Editing a minibinder against the toxin RelE

The target is RelE, an addiction module toxin from Candidatus Saccharibacteria. The site combines a largely hydrophobic helical patch with neighboring strands and loops rich in charged residues.

Target sequence: MNYSRVPEFEKDVKALKKRVRSLEGDLERAKHLIEALYGHPDAGQAEFKKLFLAGKKATVLTKTGAVEVVKMRLDTDTDSYRGKLRLVFAVAVDKAEVSFIELYSKNDKPREDQRRLRRYDA

Starting minibinder, 90 residues: DDYAVRLAYLYKYPIQWDIREAVDDPAKRRRLKASLRRLSSALRRRAAAGELSGDLLRFADELARLVREEDDGERFVRKVKRAFARVLPQ

Here is the predicted structure of the unmutated complex.
């Protein structure tokens, strides 16, 4: 799958890098999980998405026929941020493309920026 | 990576946030054991069909053993974390 970052996401990364020293590694590991979920469009994909969502550690924010927007807890090797980081990404399933949309800490704000999601409205 | 690695990732993701609570909470430890038993059983079924390699079979067997035999919460959580680390990239 092809991964990209929207400009707002790059600003998020810059803002968090000093506080979350493992951040780029944390994002690389997140790609492994995203690849496991969306990188194999086969009969098992529905079951894997079911497992992913069952623990309420991830949420589908918006879903159209072509795009799925997901918020997930981001694992981190920076202990003080464990459980605090949220990653928002959009998957264009038919194109095997993933866009990183937003990264934030619950220490800074309680939820994602809804303005960033408006580009995925039908 | 193959189907078995995907299963391991997807079973690990929801439990990793709360796994330390299973050290001292028997109810949470029972729920964790139930989840790991399901993963082990799924992997063993793939092995019976000839669809699983040695490292992932050893992982499935270790999980089954820990679920059945490891009664100490601290050792159980430590060994589970170590088992996942052996088969999933860091």
């Amino acid at each position: 799958m092809n991964y990209s970052r929207v400009p707002e996401f790059e600003k998020d990364v810059k803002a968090l890098k000093k506080r979350v020293r493992s951040l780029e590694g944390d994002l690389e590991r997140a790609k492994h999980l995203i690849e496991a979920l969306y990188g194999h469009p086969d009969a098992g994909q529905a079951e894997f998405k079911k497992l992913f969502l069952a623990g309420k550690k991830a949420t589908v924010l918006t879903k159209t026929g072509a795009v799925e927007v997901v918020k997930m807890r981001l694992d981190t090797d920076t202990d003080s941020y464990r459980g605090k980081l949220r990653l928002v990404f959009a998957v264009a399933v038919d194109k095997a493309e993933v866009s990183f949309i937003e990264l934030y800490s619950k220490n800074d704000k309680p939820r994602e920026d809804q303005r960033r999601l408006r580009r995925y409205d039908a | 990576d193959d189907y078995a690695v995907r299963l391991a990732y997807l079973y690990k993701y929801p439990i990793q946030w709360d796994i330390r609570e299973a050290v001292d909470d028997p109810a949470k430890r029972r729920r964790l054991k139930a989840s790991l038993r399901r993963l082990s059983s799924a992997l063993r079924r793939r092995a019976a069909a000839g669809e699983l390699s040695g490292d992932l079979l050893r992982f499935a067997d270790e999980l089954a053993r820990l679920v059945r035999e490891e009664d100490d919460g601290e050792r159980f959580v430590r060994k589970v974390k170590r088992a996942f680390a052996r088969v999933l990239p860091q």

All structures and binding outcomes here are computational estimates, and none has been measured. Edits always refer to the binder, and each variant is built on the current lead, initially the starting design.

Problem: Binder Arg6, in the first helix, forms a salt bridge with target Asp42, hydrogen-bonds to the Ala36 backbone and lies against His40 and Phe48. Would p.Arg6Asn bind better or worse?

Solution: Far worse, by prediction, with no reliable pose. Asparagine is short and neutral, so it probably cannot span these partners.

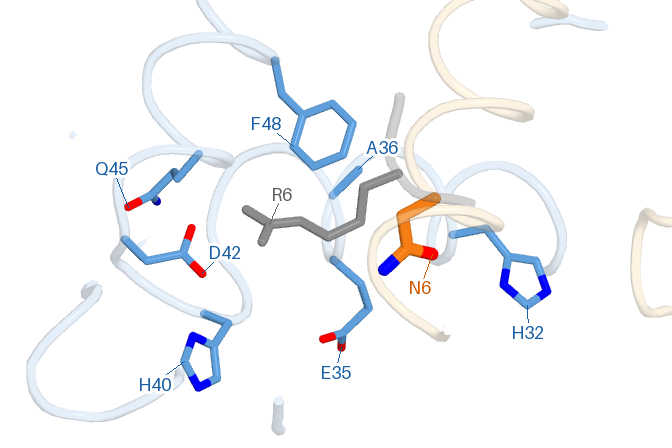
The p.Arg6Asn edit, old side chain in gray and new in orange, with target residues including Ala36, His40 and Asp42 in blue. The close-ups each come from a single predicted structure, whose polar contacts are dashed; the text goes by what most predictions agree on, which may be fewer bonds.

Problem: Binder Tyr9 rests on target His32. With p.Tyr9Lys, would the complex be more or less stable?

Solution: Much less stable in the model. No dependable arrangement emerges, so there are no new contacts to explain why.

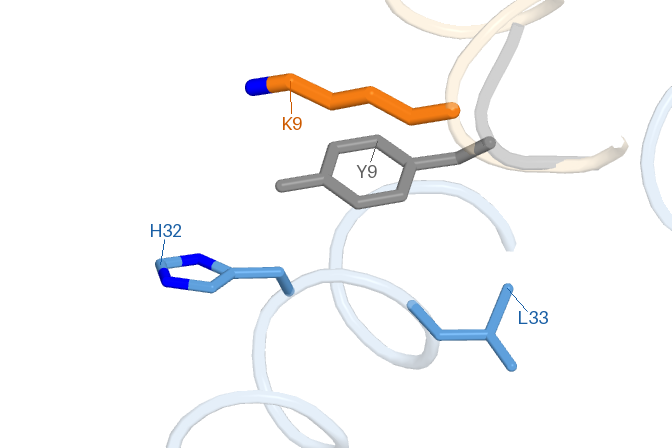
The p.Tyr9Lys edit beside target His32 and Leu33.

Problem: Binder Tyr3 touches target Phe48, binder Arg6 pairs with target Asp42, binder Tyr11 meets target Leu51, and binder Trp17 covers the target around Arg73. Does p.Tyr3Ala/p.Arg6Trp/p.Tyr11Phe/p.Trp17Gln enhance binding?

Solution: No, predicted binding falls sharply and the pose becomes uncertain. Lost aromatic packing and the missing salt bridge may both contribute.

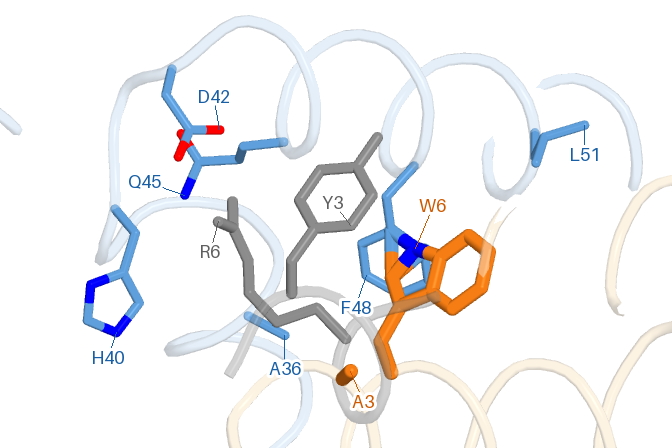
The p.Arg6Trp and p.Tyr3Ala edits near target His40, Asp42 and Phe48.

Problem: Would p.Tyr9Arg, replacing the ring against target His32, loosen the binder's grip?

Solution: No, the modelled grip tightens, and this becomes the current lead. Binder Arg9 keeps the contact with target His32, and binder Gln90 joins it. Arginine's flat guanidinium group may suit the histidine ring; charge alone is an unlikely reason, given lysine's result.

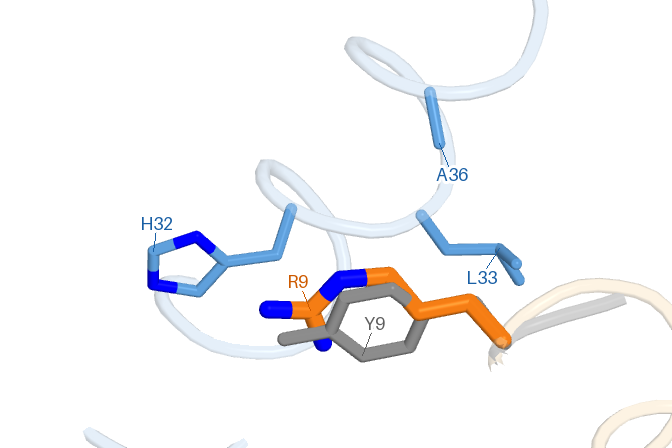
The p.Tyr9Arg edit with target His32, Leu33 and Ala36.

Problem: Binder Arg9 now lies against target His32. Should we anticipate weaker binding from p.Arg9His?

Solution: Yes, weaker binding is expected. Binder His9 touches target Ala36 instead, and binder Gln90 also leaves target His32. Histidine may offer too little packing in exchange.

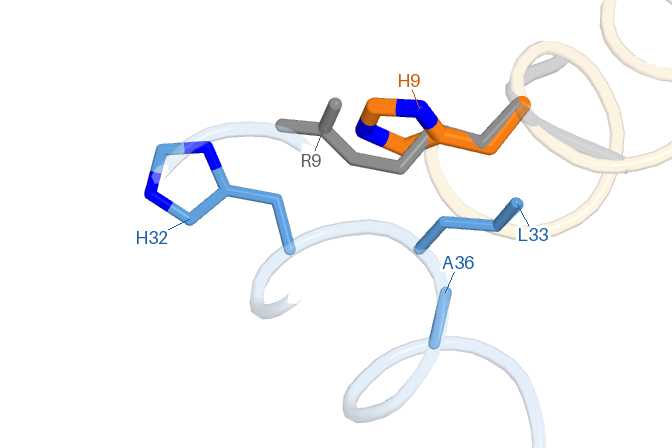
The p.Arg9His edit with target His32, Leu33 and Ala36.

Problem: Binder Arg20, farther along the first helix, has no steady target contact. Does p.Arg20Tyr bind more tightly or more loosely?

Solution: Neither; computed binding is about the same, so the edit is set aside. The tyrosine reaches target Arg82, while binder Arg9 and Gln90 pick up target Leu33 and Arg29, respectively. Extra contacts need not improve a design.

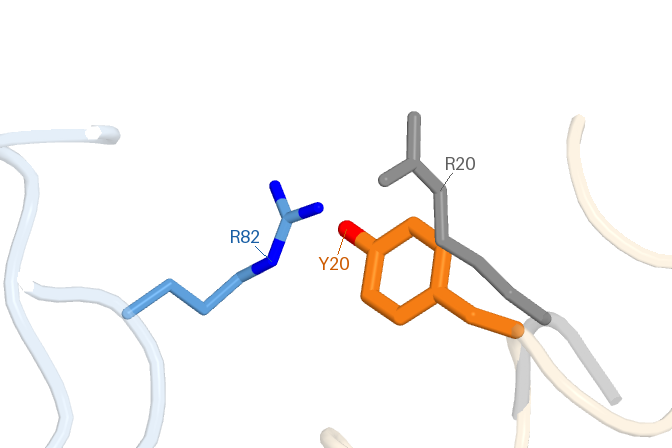
The p.Arg20Tyr edit beside target Arg82.

Problem: Binder Asp1, at the chain's tip, grazes target His40, while binder Tyr3, Tyr11 and Gln16 meet target Phe48, Leu51 and Asp75, respectively. Would p.Asp1Asn/p.Tyr3Arg/p.Tyr11Lys/p.Gln16Asn bind better or worse?

Solution: The prediction is far worse, without a trustworthy pose. Putting charges where rings covered hydrophobic residues is a plausible cause, though the edits cannot be separated here.

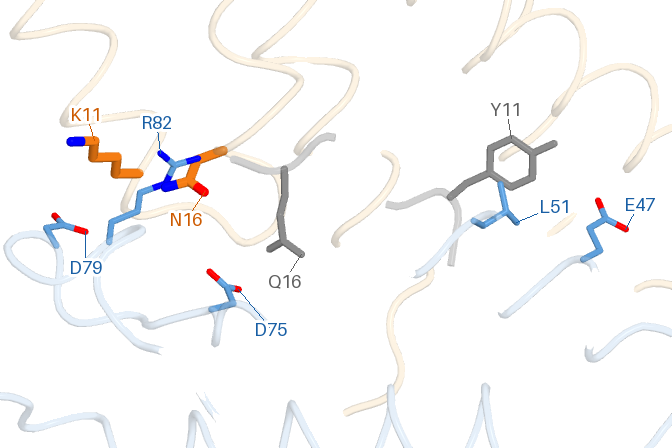
The p.Gln16Asn and p.Tyr11Lys edits, laid onto the earlier pose near target Leu51 and Asp75.

Problem: In the current lead, binder Arg6 hydrogen-bonds to the backbones of target Ala36 and His40 and pairs with Asp42. Would p.Arg6Gln make the complex more or less stable?

Solution: Much less stable, according to the model, which cannot place the binder reliably. Glutamine is longer than asparagine, but presumably still lacks the necessary reach and charge.

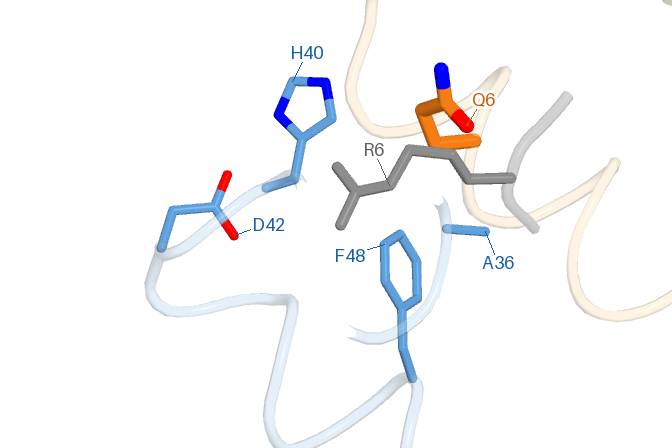
The p.Arg6Gln edit among target Ala36, His40, Asp42 and Phe48.

Problem: Binder Leu7 sits against target Phe48. Does p.Leu7Tyr enhance binding?

Solution: No, it greatly reduces predicted binding. The tyrosine keeps target Phe48, adds Leu51 and hydrogen-bonds to Glu47. Binder Arg9 gains target Leu33, while binder Gln90 loses target His32. These contacts do not explain so large a drop.

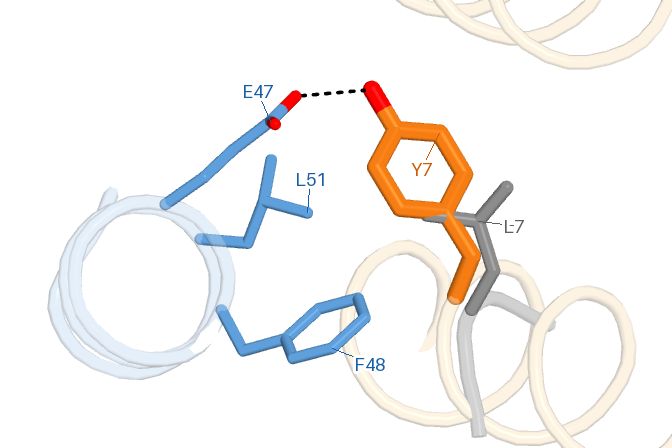
The p.Leu7Tyr edit near target Glu47, Phe48 and Leu51.

Problem: Binder Leu10 nestles among target Leu33, Phe48, Leu51 and Phe52. Would p.Leu10Glu lose grip?

Solution: Yes, the computed grip loosens drastically, leaving no convincing pose. Burying a carboxylate among oily side chains probably costs its hydration without supplying a partner.

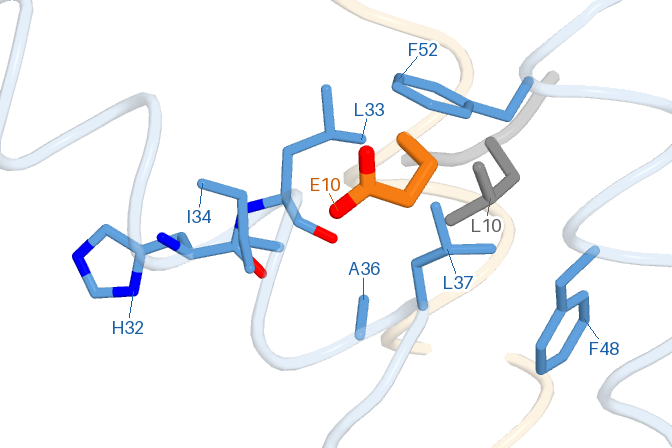
The p.Leu10Glu edit, laid onto the earlier pose among target Leu33, Phe48 and Phe52.

Problem: Binder Tyr3 leans on target Phe48. Would one anticipate weaker binding from p.Tyr3Phe?

Solution: Yes, far weaker binding is predicted, and the placement is uncertain. Only a hydroxyl is removed, which suggests that it matters, although the current lead shows no steady hydrogen bond from it to the target.

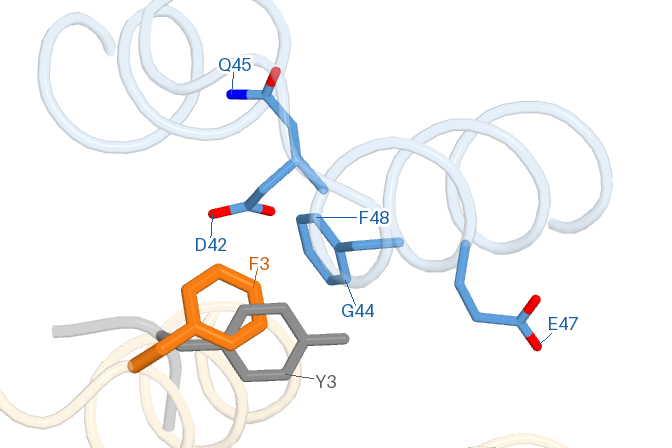
The p.Tyr3Phe edit near target Asp42, Glu47 and Phe48.

Problem: Binder Arg9 contacts target His32. Does p.Arg9Ile bind more tightly or more loosely?

Solution: Neither; it is predicted to bind about as well, and arginine stays. Isoleucine settles against target Leu33 and Ala36, while binder Gln90 loses target His32. Hydrophobic packing may make up for leaving that histidine, so positive charge appears optional here.

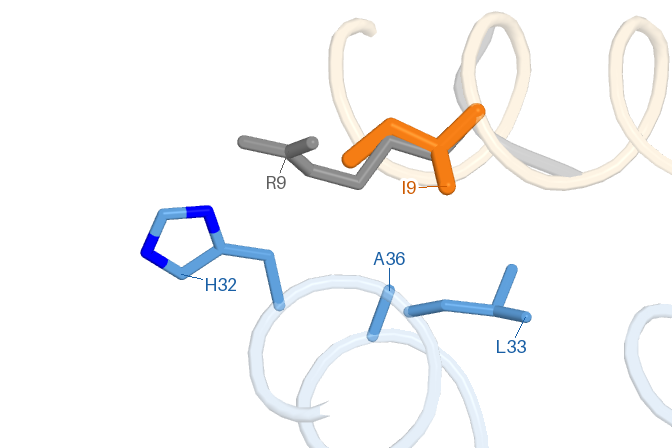
The p.Arg9Ile edit with target His32, Leu33 and Ala36.

Problem: Binder Tyr3, Tyr11 and Gln16 touch target Phe48, Leu51 and Asp75, respectively, and binder Asp18 forms a salt bridge with target Lys57. Would p.Tyr3Ala/p.Tyr11Trp/p.Gln16His/p.Asp18Ser bind better or worse?

Solution: Far worse in the model, with no credible pose. Losing the sensitive Tyr3 could be enough, but the missing salt bridge and other edits may add to it.

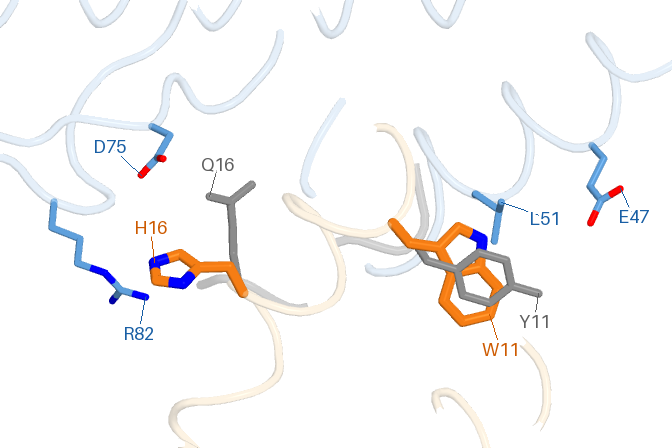
The p.Tyr11Trp and p.Gln16His edits, laid onto the earlier pose near target Leu51 and Asp75.

Problem: If p.Tyr3Arg alone replaced the ring against target Phe48, would the complex be more or less stable?

Solution: Predicted stability is much lower, and the pose is unresolved. Despite acidic target residues nearby, a flexible cation apparently cannot stand in for a hydroxyl-bearing ring.

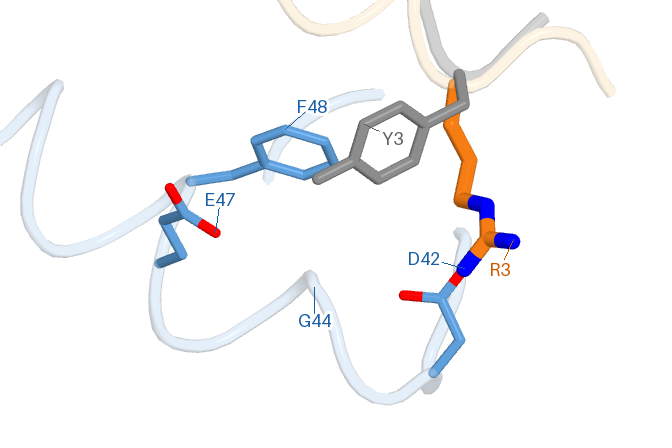
The p.Tyr3Arg edit near target Asp42, Glu47 and Phe48.

Problem: Besides its polar bonds, binder Arg6 lies against the rings of target His40 and Phe48. Does p.Arg6Phe enhance binding?

Solution: No, computed binding drops steeply, with no reliable placement. Phenylalanine offers packing but neither side-chain hydrogen bonds nor a salt bridge, and this position seems to need the combination.

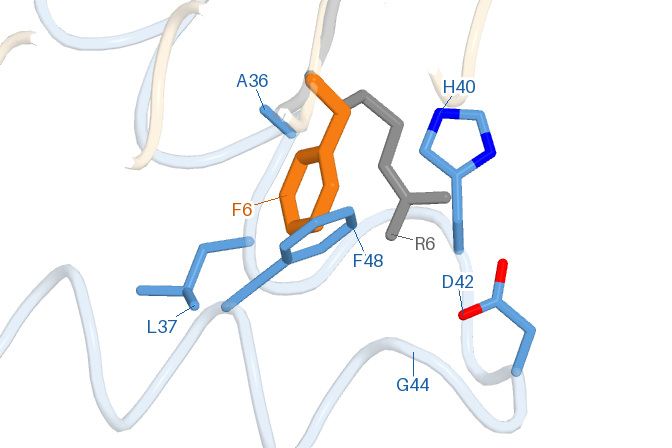
The p.Arg6Phe edit, laid onto the earlier pose near target His40, Asp42 and Phe48.

Problem: Binder Tyr13 sits among target Leu33, Phe52, Lys57 and Met72, hydrogen-bonding to the backbones of Lys57 and Arg73. Binder Arg20, Ser41 (second helix) and Asp71 (a loop) make no steady target contact. Would p.Tyr13Phe/p.Arg20Tyr/p.Ser41Glu/p.Asp71Thr lose grip?

Solution: No, the predicted grip tightens, and all four edits enter the current lead. Binder Phe13 gives up the hydrogen bonds but keeps the packing and adds target Ala58. Binder Tyr20 and Arg9 reach target Arg82 and Leu33, respectively, while binder Glu41 and Thr71 stay off the interface. The mostly hydrophobic pocket may prefer phenylalanine, and p.Arg20Tyr alone made little difference earlier, but no single edit can be credited.

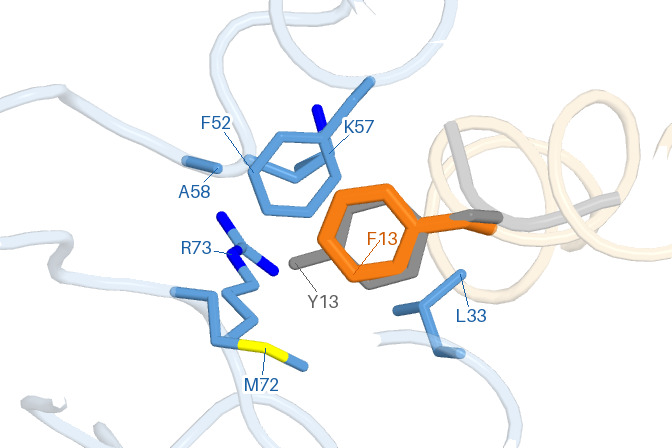
The p.Tyr13Phe edit among target Leu33, Phe52, Lys57, Ala58 and Met72.

Problem: Binder Trp17 now covers target Lys57, Arg73 and Asp75. Should we anticipate weaker binding from p.Trp17Phe?

Solution: No, better binding is expected, making this the current lead. Phenylalanine keeps those partners and adds target Leu74, perhaps because the smaller ring fits closer to the loop.

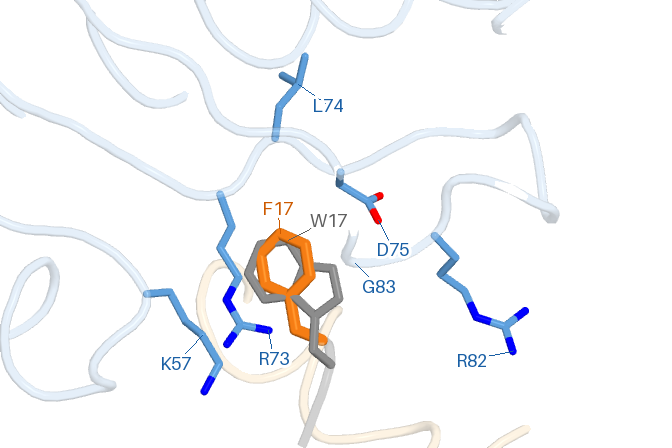
The p.Trp17Phe edit beside target Lys57, Arg73, Leu74 and Asp75.

Problem: Binder Tyr3 touches target Phe48 and now hydrogen-bonds to Glu47. Binder Tyr11, Phe17 and Tyr20 meet target Leu51, the Leu74 region and Arg82, respectively. Does p.Tyr3Thr/p.Tyr11Ser/p.Phe17Arg/p.Tyr20Phe bind more tightly or more loosely?

Solution: Much more loosely, by prediction, and without a dependable pose. Stripping rings from along the helix probably removes too much packing, though each edit's share is unknown.

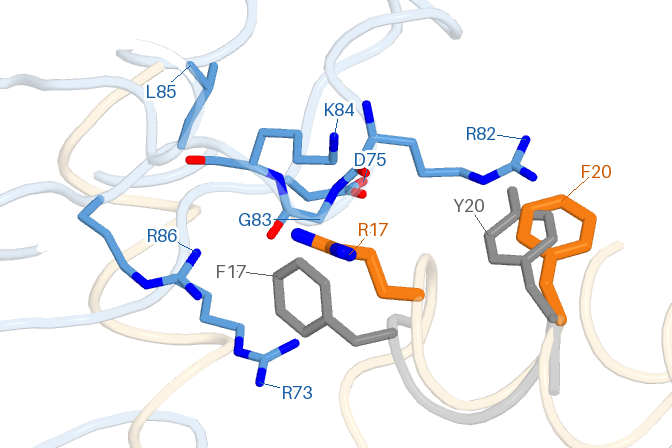
The p.Phe17Arg and p.Tyr20Phe edits, laid onto the earlier pose near target Arg73, Asp75 and Arg82.

The best design carries p.Tyr9Arg/p.Tyr13Phe/p.Trp17Phe/p.Arg20Tyr/p.Ser41Glu/p.Asp71Thr. Its interface is modelled with confidence, and it is predicted to bind far better than the starting design.

Final sequence: DDYAVRLARLYKFPIQFDIYEAVDDPAKRRRLKASLRRLSEALRRRAAAGELSGDLLRFADELARLVREETDGERFVRKVKRAFARVLPQ

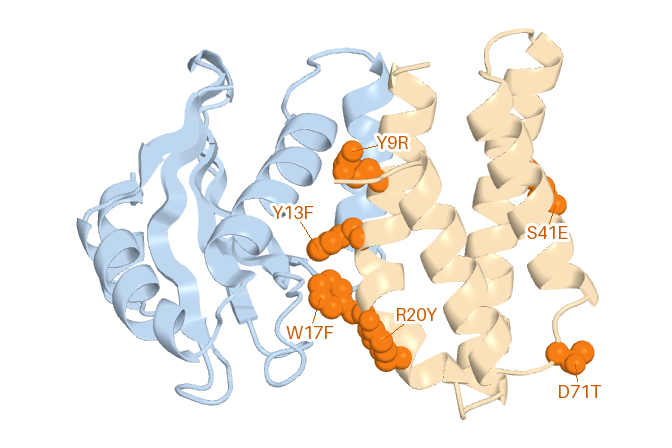
The final complex, with the target in pale blue, the binder in pale orange and side chains that differ from the start as orange spheres.

Against this target, the predictions favor a binder whose first helix lays hydrophobic side chains across the patch formed by target Leu33, Phe48, Leu51 and Phe52. Binder Leu10 occupies the middle, flanked by Leu7, Tyr11 and Phe13. At one end, the models favor two polar anchors: binder Tyr3, with both ring and hydroxyl, by target Phe48 and Glu47, and binder Arg6, reaching target Asp42 and the Ala36 backbone.

At binder position 9, they favor arginine against target His32, or about equally isoleucine against target Leu33 and Ala36. At position 17 they prefer phenylalanine to tryptophan. Binder Asp18 and Tyr20 extend the interface to target Lys57 and Arg82, though neither has a demonstrated benefit of its own.

The predictions argue against replacing binder Tyr3 or Arg6, enlarging Leu7 to tyrosine, burying an acid at position 10, or using lysine or histidine at position 9.